# Side-chain edits in a nanobody designed against enamine deaminase RidA

Target, enamine deaminase RidA: MMPRKSIFPYKSSKPSGFSPGVIANNVLFISGQVPVNSEGVTVGIGSCLEQARQCFSNIDEILISAGGTMDDLTKITAFLVNAGDYDDYAKVRLELFPEGGPASSTVFISGLVSSDFLIEIEAFAVLGE

Starting nanobody (VHH): QVQLQESGGGLVQPGGSLRLSCAASGFTFSKYNMYWVRQAPEKGLEWVSVISPVNGSTYYADSVKGRFTVSRDNAKNTLYLQMNSLKPEDAAQYYCAKGERGRDEPLKGVRGQGTQVTVSS

In silico complex, binder last:
């Protein structure tokens, strides 16, 4: 029996060499989510606000596929290409977690795998029995 | 004991609409993801939609997206599926299912007896 179990969103093709989510010991590890919707389309080009919302929507879908919810998030890390986009990202984060939320890191990076991506968000959740 | 009872199926012509209901008891309905799944005779069991208890997020199979709407009424412990623009390929036994934590397969969860949807010209 493998120590980890892959979690795939309801409407996804399997990526090569990684899983969108992995459960081990009631911890859900969520791969970095980019602002691509379930149809494979990059959304919110030029808008970190819209892209952050899509990243969190992708995270929500993975959580639900694992039987969890956004309330189970314990840590998020956001990777931003432009420092000027922090306020837009922070607005989305506050909308989702007005009374606290997961532990958070936000870092600025030189780029993501596509020049259309302004943000990528990875996450961890703890799924109680 | 978890109990789920689907209703609202019937015979409808292509392009028609139906609204399915699922009455739930035996668990705290408002704390679980809830699913619709369906089974056509030759296709096996197919996931249709899910709705989250926390933020009301909904997700749909490609085959029904834009035509079906899942909703829930936590006060009445009831799950709904509004089916519009029905096609012959939507004909199936429809089941609601209770979500489980850490489960990656809604098709293995507790389901009701189902309700039959028939689409014919």
């Amino acid at each position: 029996m493998m120590p980890r179990k892959s979690i795939f969103p309801y409407k996804s093709s399997k990526p090569s060499g990684f899983s969108p989510g992995v459960i081990a010991n009631n911890v859900l590890f969520i791969s970095g989510q980019v602002p691509v919707n379930s149809e494979g389309v990059t959304v919110g080009i030029g808008s970190c606000l819209e892209q952050a919302r899509q990243c969190f929507s992708n995270i929500d879908e993975i959580l639900i596929s694992a039987g969890g919810t956004m309330d189970d998030l314990t840590k998020i890390t956001a990777f931003l290409v432009n420092a000027g986009d922090y306020d837009d990202y922070a607005k989305v984060r506050l909308e989702l977690f007005p009374e606290g939320g997961p532990a958070s890191s936000t870092v600025f990076i030189s780029g993501l795998v596509s020049s259309d991506f302004l943000i990528e968000i990875e996450a961890f959740a703890v799924l109680g029995e | 004991q978890v109990q789920l009872q689907e209703s609202g199926g019937g015979l409808v012509q292509p392009g028609g609409s139906l609204r399915l209901s699922c009455a739930a008891s035996g668990f705290t309905f408002s704390k679980y993801n809830m699913y619709w799944v369906r089974q056509a005779p030759e296709k096996g069991l197919e996931w249709v939609s899910v709705i989250s208890p926390v933020n009301g997020s909904t997700y749909y199979a490609d085959s029904v997206k834009g035509r079906f709407t899942v909703s829930r009424d936590n006060a009445k412990n009831t799950l709904y599926l509004q089916m519009n623009s029905l096609k012959p390929e939507d004909a199936a036994q429809y089941y609601c299912a209770k979500g489980e934590r850490g489960r990656d397969e809604p098709l293995k969860g507790v389901r009701g007896q189902g309700t039959q949807v028939t689409v014919s010209s």

The site centres on a RidA helix bearing Asp60, Glu61 and Ile64, which the binder covers with CDR2. CDR1 meets target Tyr10, Ile64 and Gly68, while binder Asp62, Arg101 and Asp104 form salt bridges with target Lys11, Asp72 and Lys5, respectively.

All structures and outcomes here are computed predictions, not measurements. Numbering runs sequentially along each chain and follows no antibody scheme. Each step is compared with the parent, the best design so far.

## Step 1: Glu100Ala

Glu100Ala ranks lower than the parent. This CDR3 glutamate only grazes target Ala66 and Gly67, and the variant cannot be placed reliably on RidA. Such faint contacts do not explain the loss.

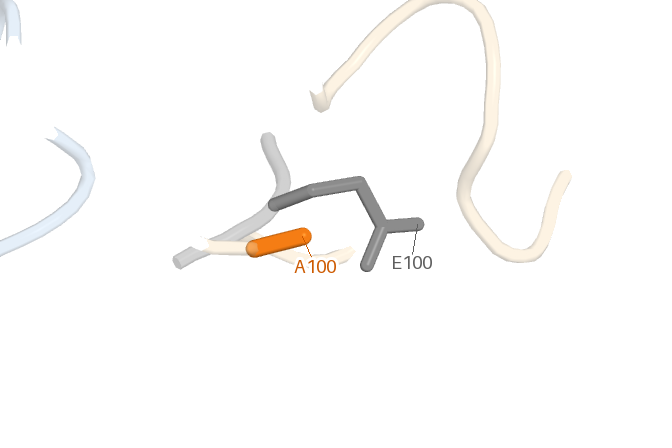
Glu100Ala, with the old side chain gray and the new one orange; target residues, blue in other close-ups, are too distant to be drawn. Each close-up shows one of several predicted models, with close polar atoms joined by dashes; the text goes by what most predictions agree on, which may be fewer bonds.

## Step 2: Asn33Pro + Asp104Leu

Together, Asn33Pro + Asp104Leu are expected to hurt. In the parent, CDR1 Asn33 rests against target Ile64 and hydrogen-bonds to the Gly68 backbone, while CDR3 Asp104 pairs with target Lys5. Neither replacement has a polar side chain to do the same, but the variant's binding geometry is uncertain, and neither edit can be blamed alone.

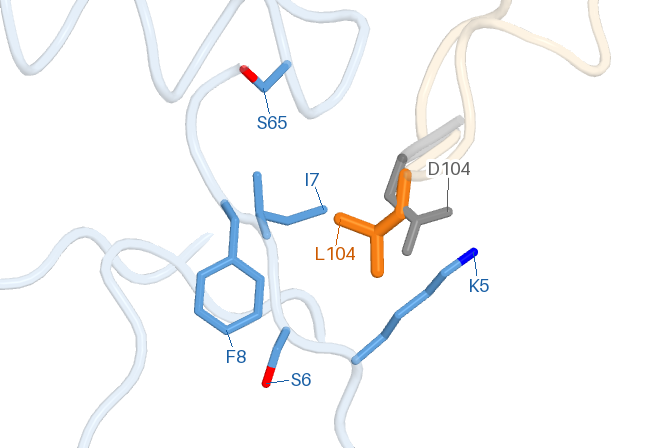
Asp104Leu, with the variant laid onto the parent's pose, near target Lys5, Phe8 and Ser65.

## Step 3: Asn55Tyr

With Asn55Tyr, predicted binding is stronger. The CDR2 asparagine hydrogen-bonds to target Asp60, whereas the tyrosine lies against target Phe56, Ser57, Asp60 and Leu96. Covering the nonpolar surface of this patch plausibly supplies the gain.

The binder also shifts. Its Lys31 gains a salt bridge with target Asp71 and its Ser52 a hydrogen bond to Asp60, while its Tyr35 loses hold of target Tyr10 and Ile64. This variant becomes the parent.

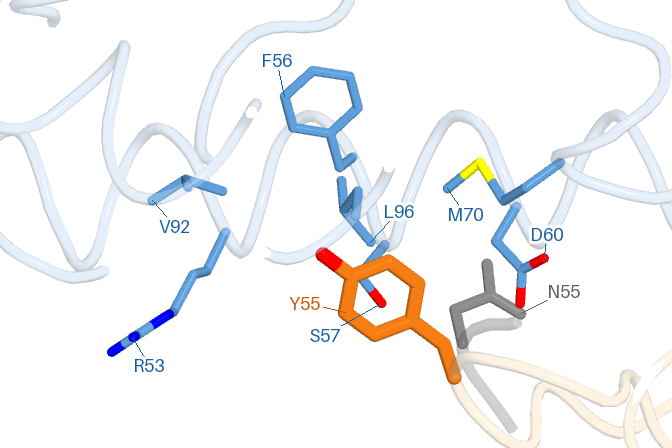
Asn55Tyr, with the old binder laid onto the new pose, beside target Phe56, Ser57, Asp60 and Leu96.

## Step 4: Arg103Tyr

Arg103Tyr scores far below the parent. The CDR3 arginine skims target residues including Ile23, Ala66, Gly67 and Leu127, and no dependable arrangement emerges for the variant. A rigid ring may fit less well than a flexible, positive chain, though these light contacts leave the cause open.

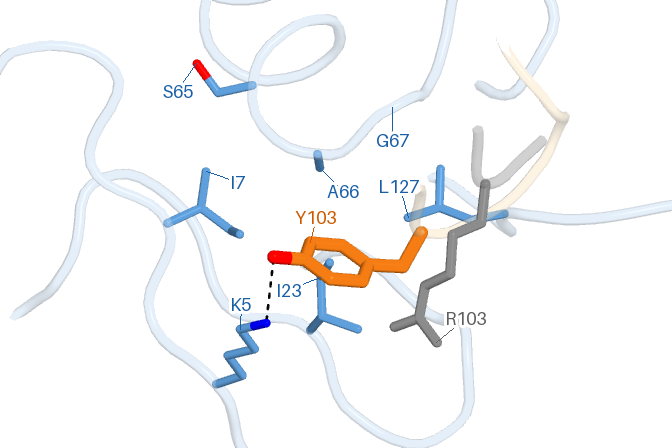
Arg103Tyr near target Ile23, Ala66, Gly67 and Leu127.

## Step 5: Asn33Ser

The Asn33Ser variant is predicted to bind more weakly. Binder Asn33 hydrogen-bonds to the backbone of target Gly68. Serine is also polar but may be too short to reach, an idea the uncertain model of the variant cannot confirm.

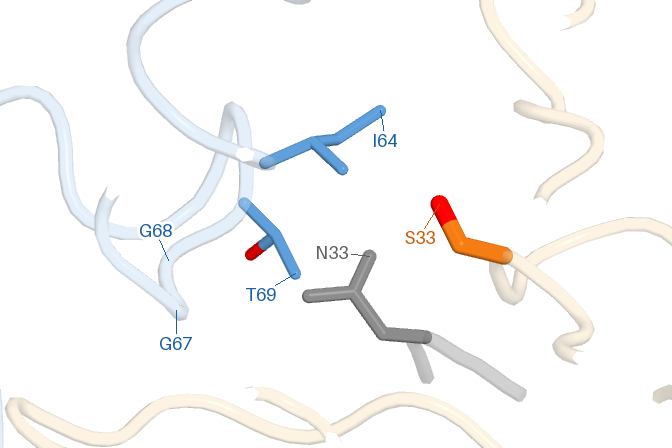
Asn33Ser beside target Ile64, Gly67, Gly68 and Thr69.

## Step 6: Ser57Arg

Ser57Arg ranks lower. Binder Ser57, in CDR2, hydrogen-bonds to target Asp60 and sits against both Asp60 and Glu61. Arginine would complement their charge, yet the variant finds no convincing placement, suggesting that size matters more here.

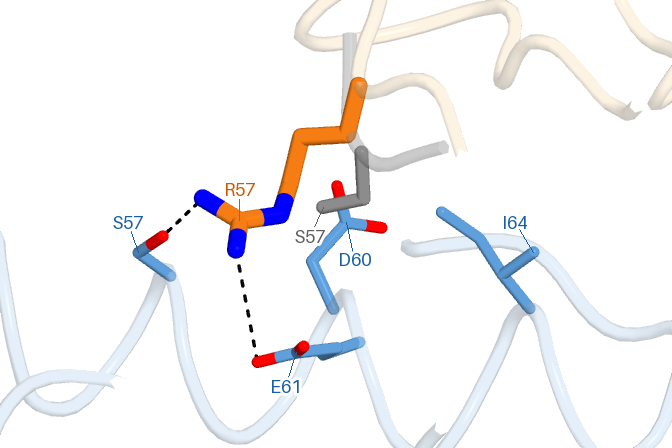
Binder Ser57Arg facing target Ser57, Asp60, Glu61 and Ile64.

## Step 7: Tyr59Arg

The Tyr59Arg variant is predicted to bind far more tightly. In the parent, this CDR2 tyrosine merely brushes target Phe8 and Pro9. Arginine forms a salt bridge with target Glu61, hydrogen-bonds to Ser65 and the backbones of Pro9 and Glu61, and lies along Pro9 and Ile64.

Its long chain and several hydrogen-bond donors seem well suited to spanning the target's loop and helix. Binder Ser57 also gains a hydrogen bond to target Glu61. The edit is carried forward alongside Asn55Tyr.

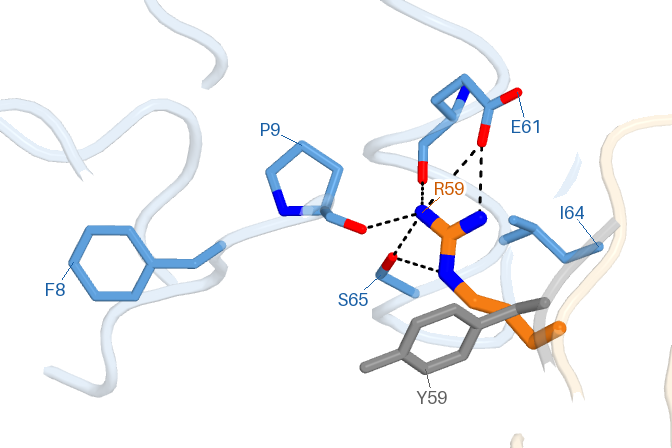
Tyr59Arg among target Phe8, Pro9, Glu61, Ile64 and Ser65.

## Step 8: Ser52Phe

Ser52Phe is expected to hurt. The CDR2 serine hydrogen-bonds to target Asp60 and touches Ile64; phenylalanine contacts Glu61 and Ile64 but cannot make that bond. The binder shifts, probably to accommodate the ring. Its framework Trp47 now meets target Tyr10 and Lys11, but its Asn33, Val50 and Pro53 lose their respective contacts with target Gly68, Ile64 and Thr69.

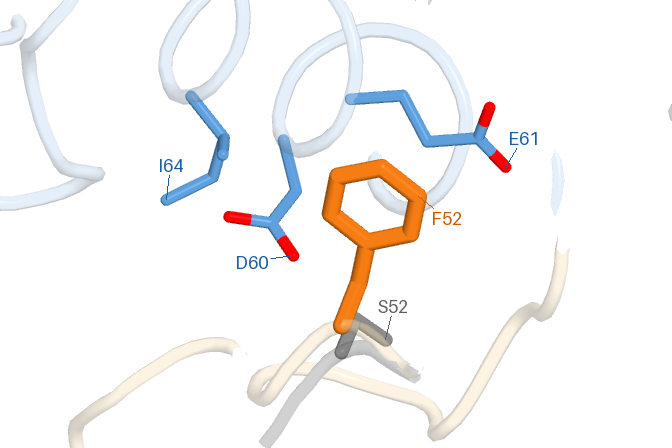
Ser52Phe, with the old binder laid onto the new pose, beside target Asp60, Glu61 and Ile64.

## Step 9: Ser57Glu

Predicted binding is much weaker with Ser57Glu. The parent's serine hydrogen-bonds to both target Asp60 and Glu61. The variant has no trustworthy bound structure, but a larger, negative side chain would probably crowd and repel these two carboxylates.

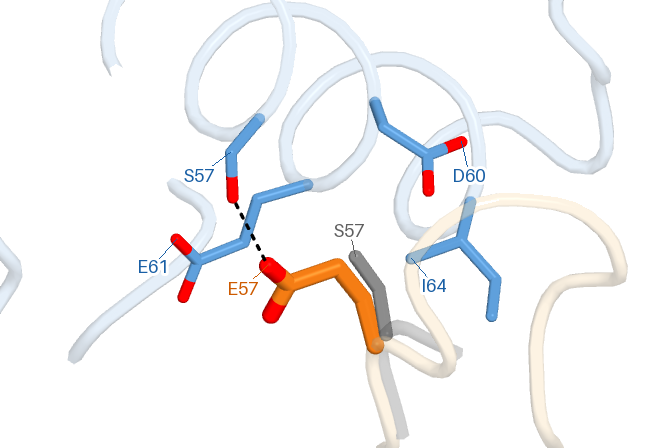
Binder Ser57Glu facing target Ser57, Asp60, Glu61 and Ile64.

## Step 10: Asn33Ser

Made on the parent that now carries Arg59, Asn33Ser ranks far lower. The bond to the target's Gly68 backbone is again at stake, and the variant's placement is again doubtful. The added contacts in CDR2 apparently do not make the asparagine dispensable.

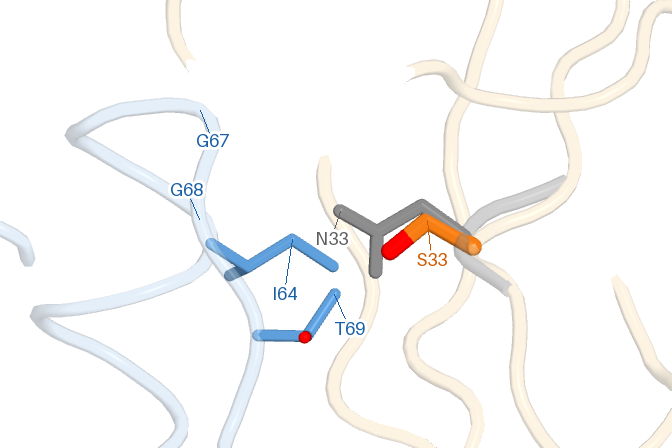
Asn33Ser with target Ile64, Gly67, Gly68 and Thr69.

## Step 11: Tyr55Arg

Tyr55Arg scores far below the parent. Tyrosine covers target Phe56, Ser57, Asp60, Met70 and Leu96. Arginine still touches Asp60 and Leu96 and adds hydrogen bonds to target Ser57 and the Arg53 backbone, but gives up Phe56 and Met70. Binder Arg59 also loses its salt bridge with target Glu61. The new polar bonds appear to be poor compensation for these losses.

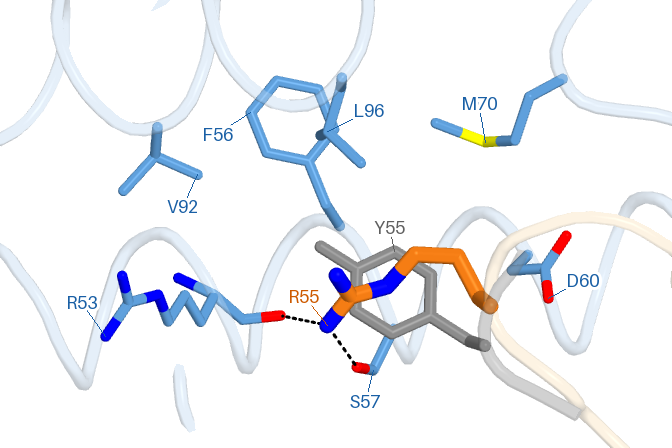
Tyr55Arg among target Arg53, Phe56, Ser57, Asp60, Met70 and Leu96.

## Step 12: Tyr55Lys

Tyr55Lys is expected to hurt greatly. It removes the ring that covers target Phe56, Met70 and Leu96, and the resulting complex is too uncertain to interpret. Taken with the arginine result, this suggests that the patch disfavors a positive charge.

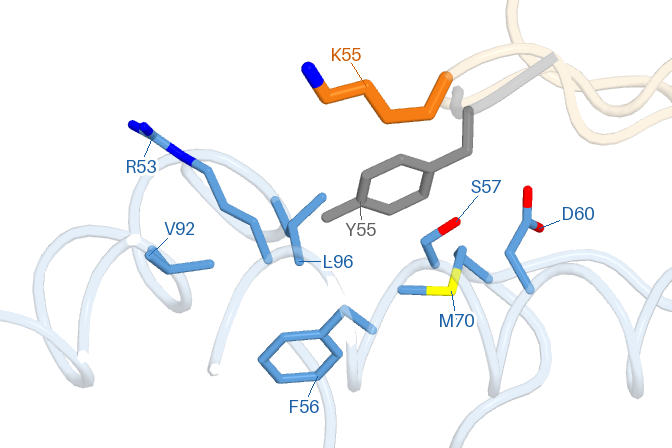
Tyr55Lys near target Arg53, Phe56, Met70 and Leu96.

## Step 13: Ser52Gly

With Ser52Gly, predicted binding is far weaker. Glycine lacks the hydroxyl that bonds to target Asp60 and hardly reaches Ile64. Binder Ser57 and Arg59 also lose hydrogen bonds to target Glu61 and Pro9, respectively. Since both larger and smaller replacements fall short, serine's compact hydroxyl is probably what counts.

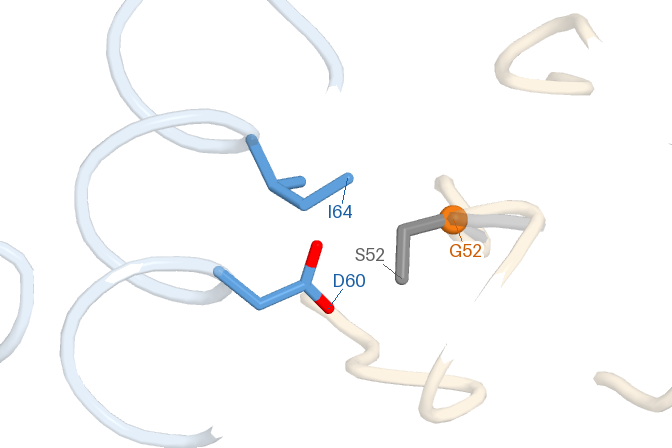
Ser52Gly beside target Asp60 and Ile64.

## Step 14: Ser57Pro

Ser57Pro ranks far lower. Proline cannot reproduce the serine's hydrogen bonds to target Asp60 and Glu61, and its ring may distort CDR2. How this variant would sit on RidA remains unresolved.

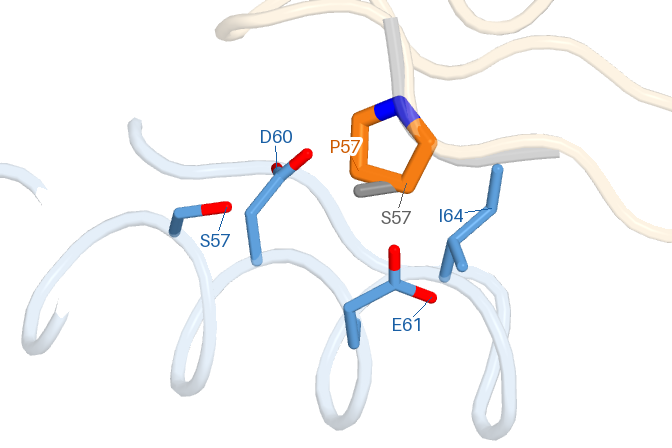
Binder Ser57Pro, with the variant laid onto the parent's pose, near target Asp60, Glu61 and Ile64.

## Step 15: Tyr55Leu + Arg103Lys

Tyr55Leu + Arg103Lys scores above the parent. Leucine retains the tyrosine's contacts with target Phe56, Asp60 and Leu96, though not Ser57 or Met70. In CDR3, Arg103 makes a backbone hydrogen bond with target Gly67 and leans on Gly128 and Glu129, whereas lysine only grazes Gly67.

Binder Ser57 gains packing against target Asp60 but loses its hydrogen bond to Glu61. These mixed changes do not clearly explain the gain, and neither edit can take sole credit. Both are kept.

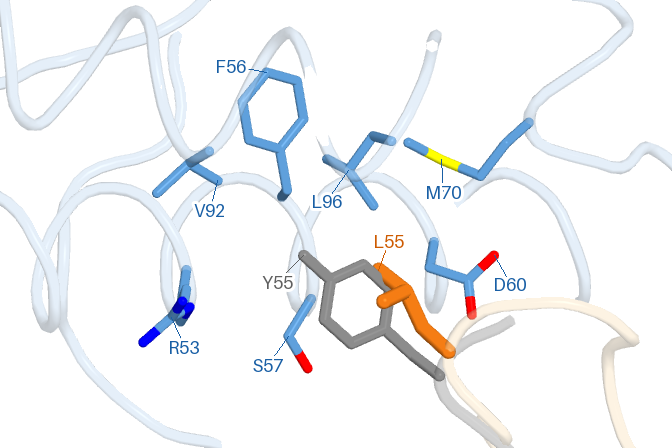
Tyr55Leu among target Phe56, Asp60, Met70 and Leu96.

## Asn55Leu + Tyr59Arg + Arg103Lys

The best design in the series differs from the start by these three edits. It ranks far higher, and its interface is predicted with confidence.

Final sequence: QVQLQESGGGLVQPGGSLRLSCAASGFTFSKYNMYWVRQAPEKGLEWVSVISPVLGSTRYADSVKGRFTVSRDNAKNTLYLQMNSLKPEDAAQYYCAKGERGKDEPLKGVRGQGTQVTVSS

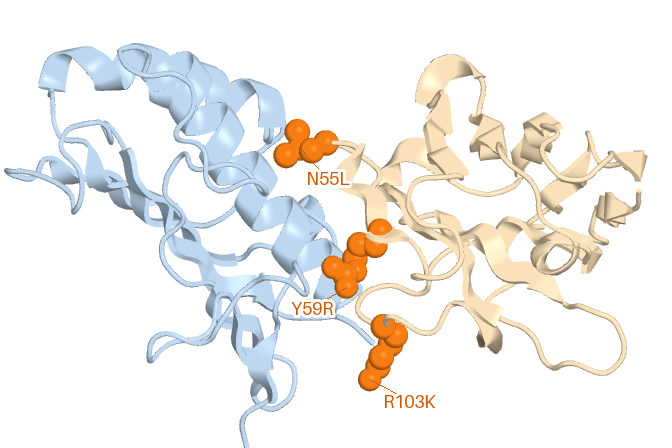
The whole final complex, with RidA pale blue, the binder pale orange and the side chains that differ from the start as orange spheres.

## What RidA wants from a binder

The predictions favor an interface carried by CDR2 along the target helix. Binder position 55 suits an uncharged, largely hydrophobic side chain, leucine or tyrosine, against target Phe56 and Leu96. Positions 52 and 57 suit serines that hydrogen-bond to target Asp60. Position 59 suits arginine, which in the final model bonds to target Ser65 and the Pro9 backbone, although its Glu61 salt bridge is no longer present.

Around this core, the predictions favor keeping binder Asn33 against the target's Gly68 backbone. Binder Lys31, Asp62 and Arg101 form modelled salt bridges with target Asp71, Lys11 and Asp72, though no edit tests them.

The predictions disfavor positive charge at binder position 55; phenylalanine or glycine at 52; long charged side chains or proline at 57; and serine at 33. Alanine at 100 and tyrosine at 103 also rank lower, so a position with little contact is not necessarily free to change.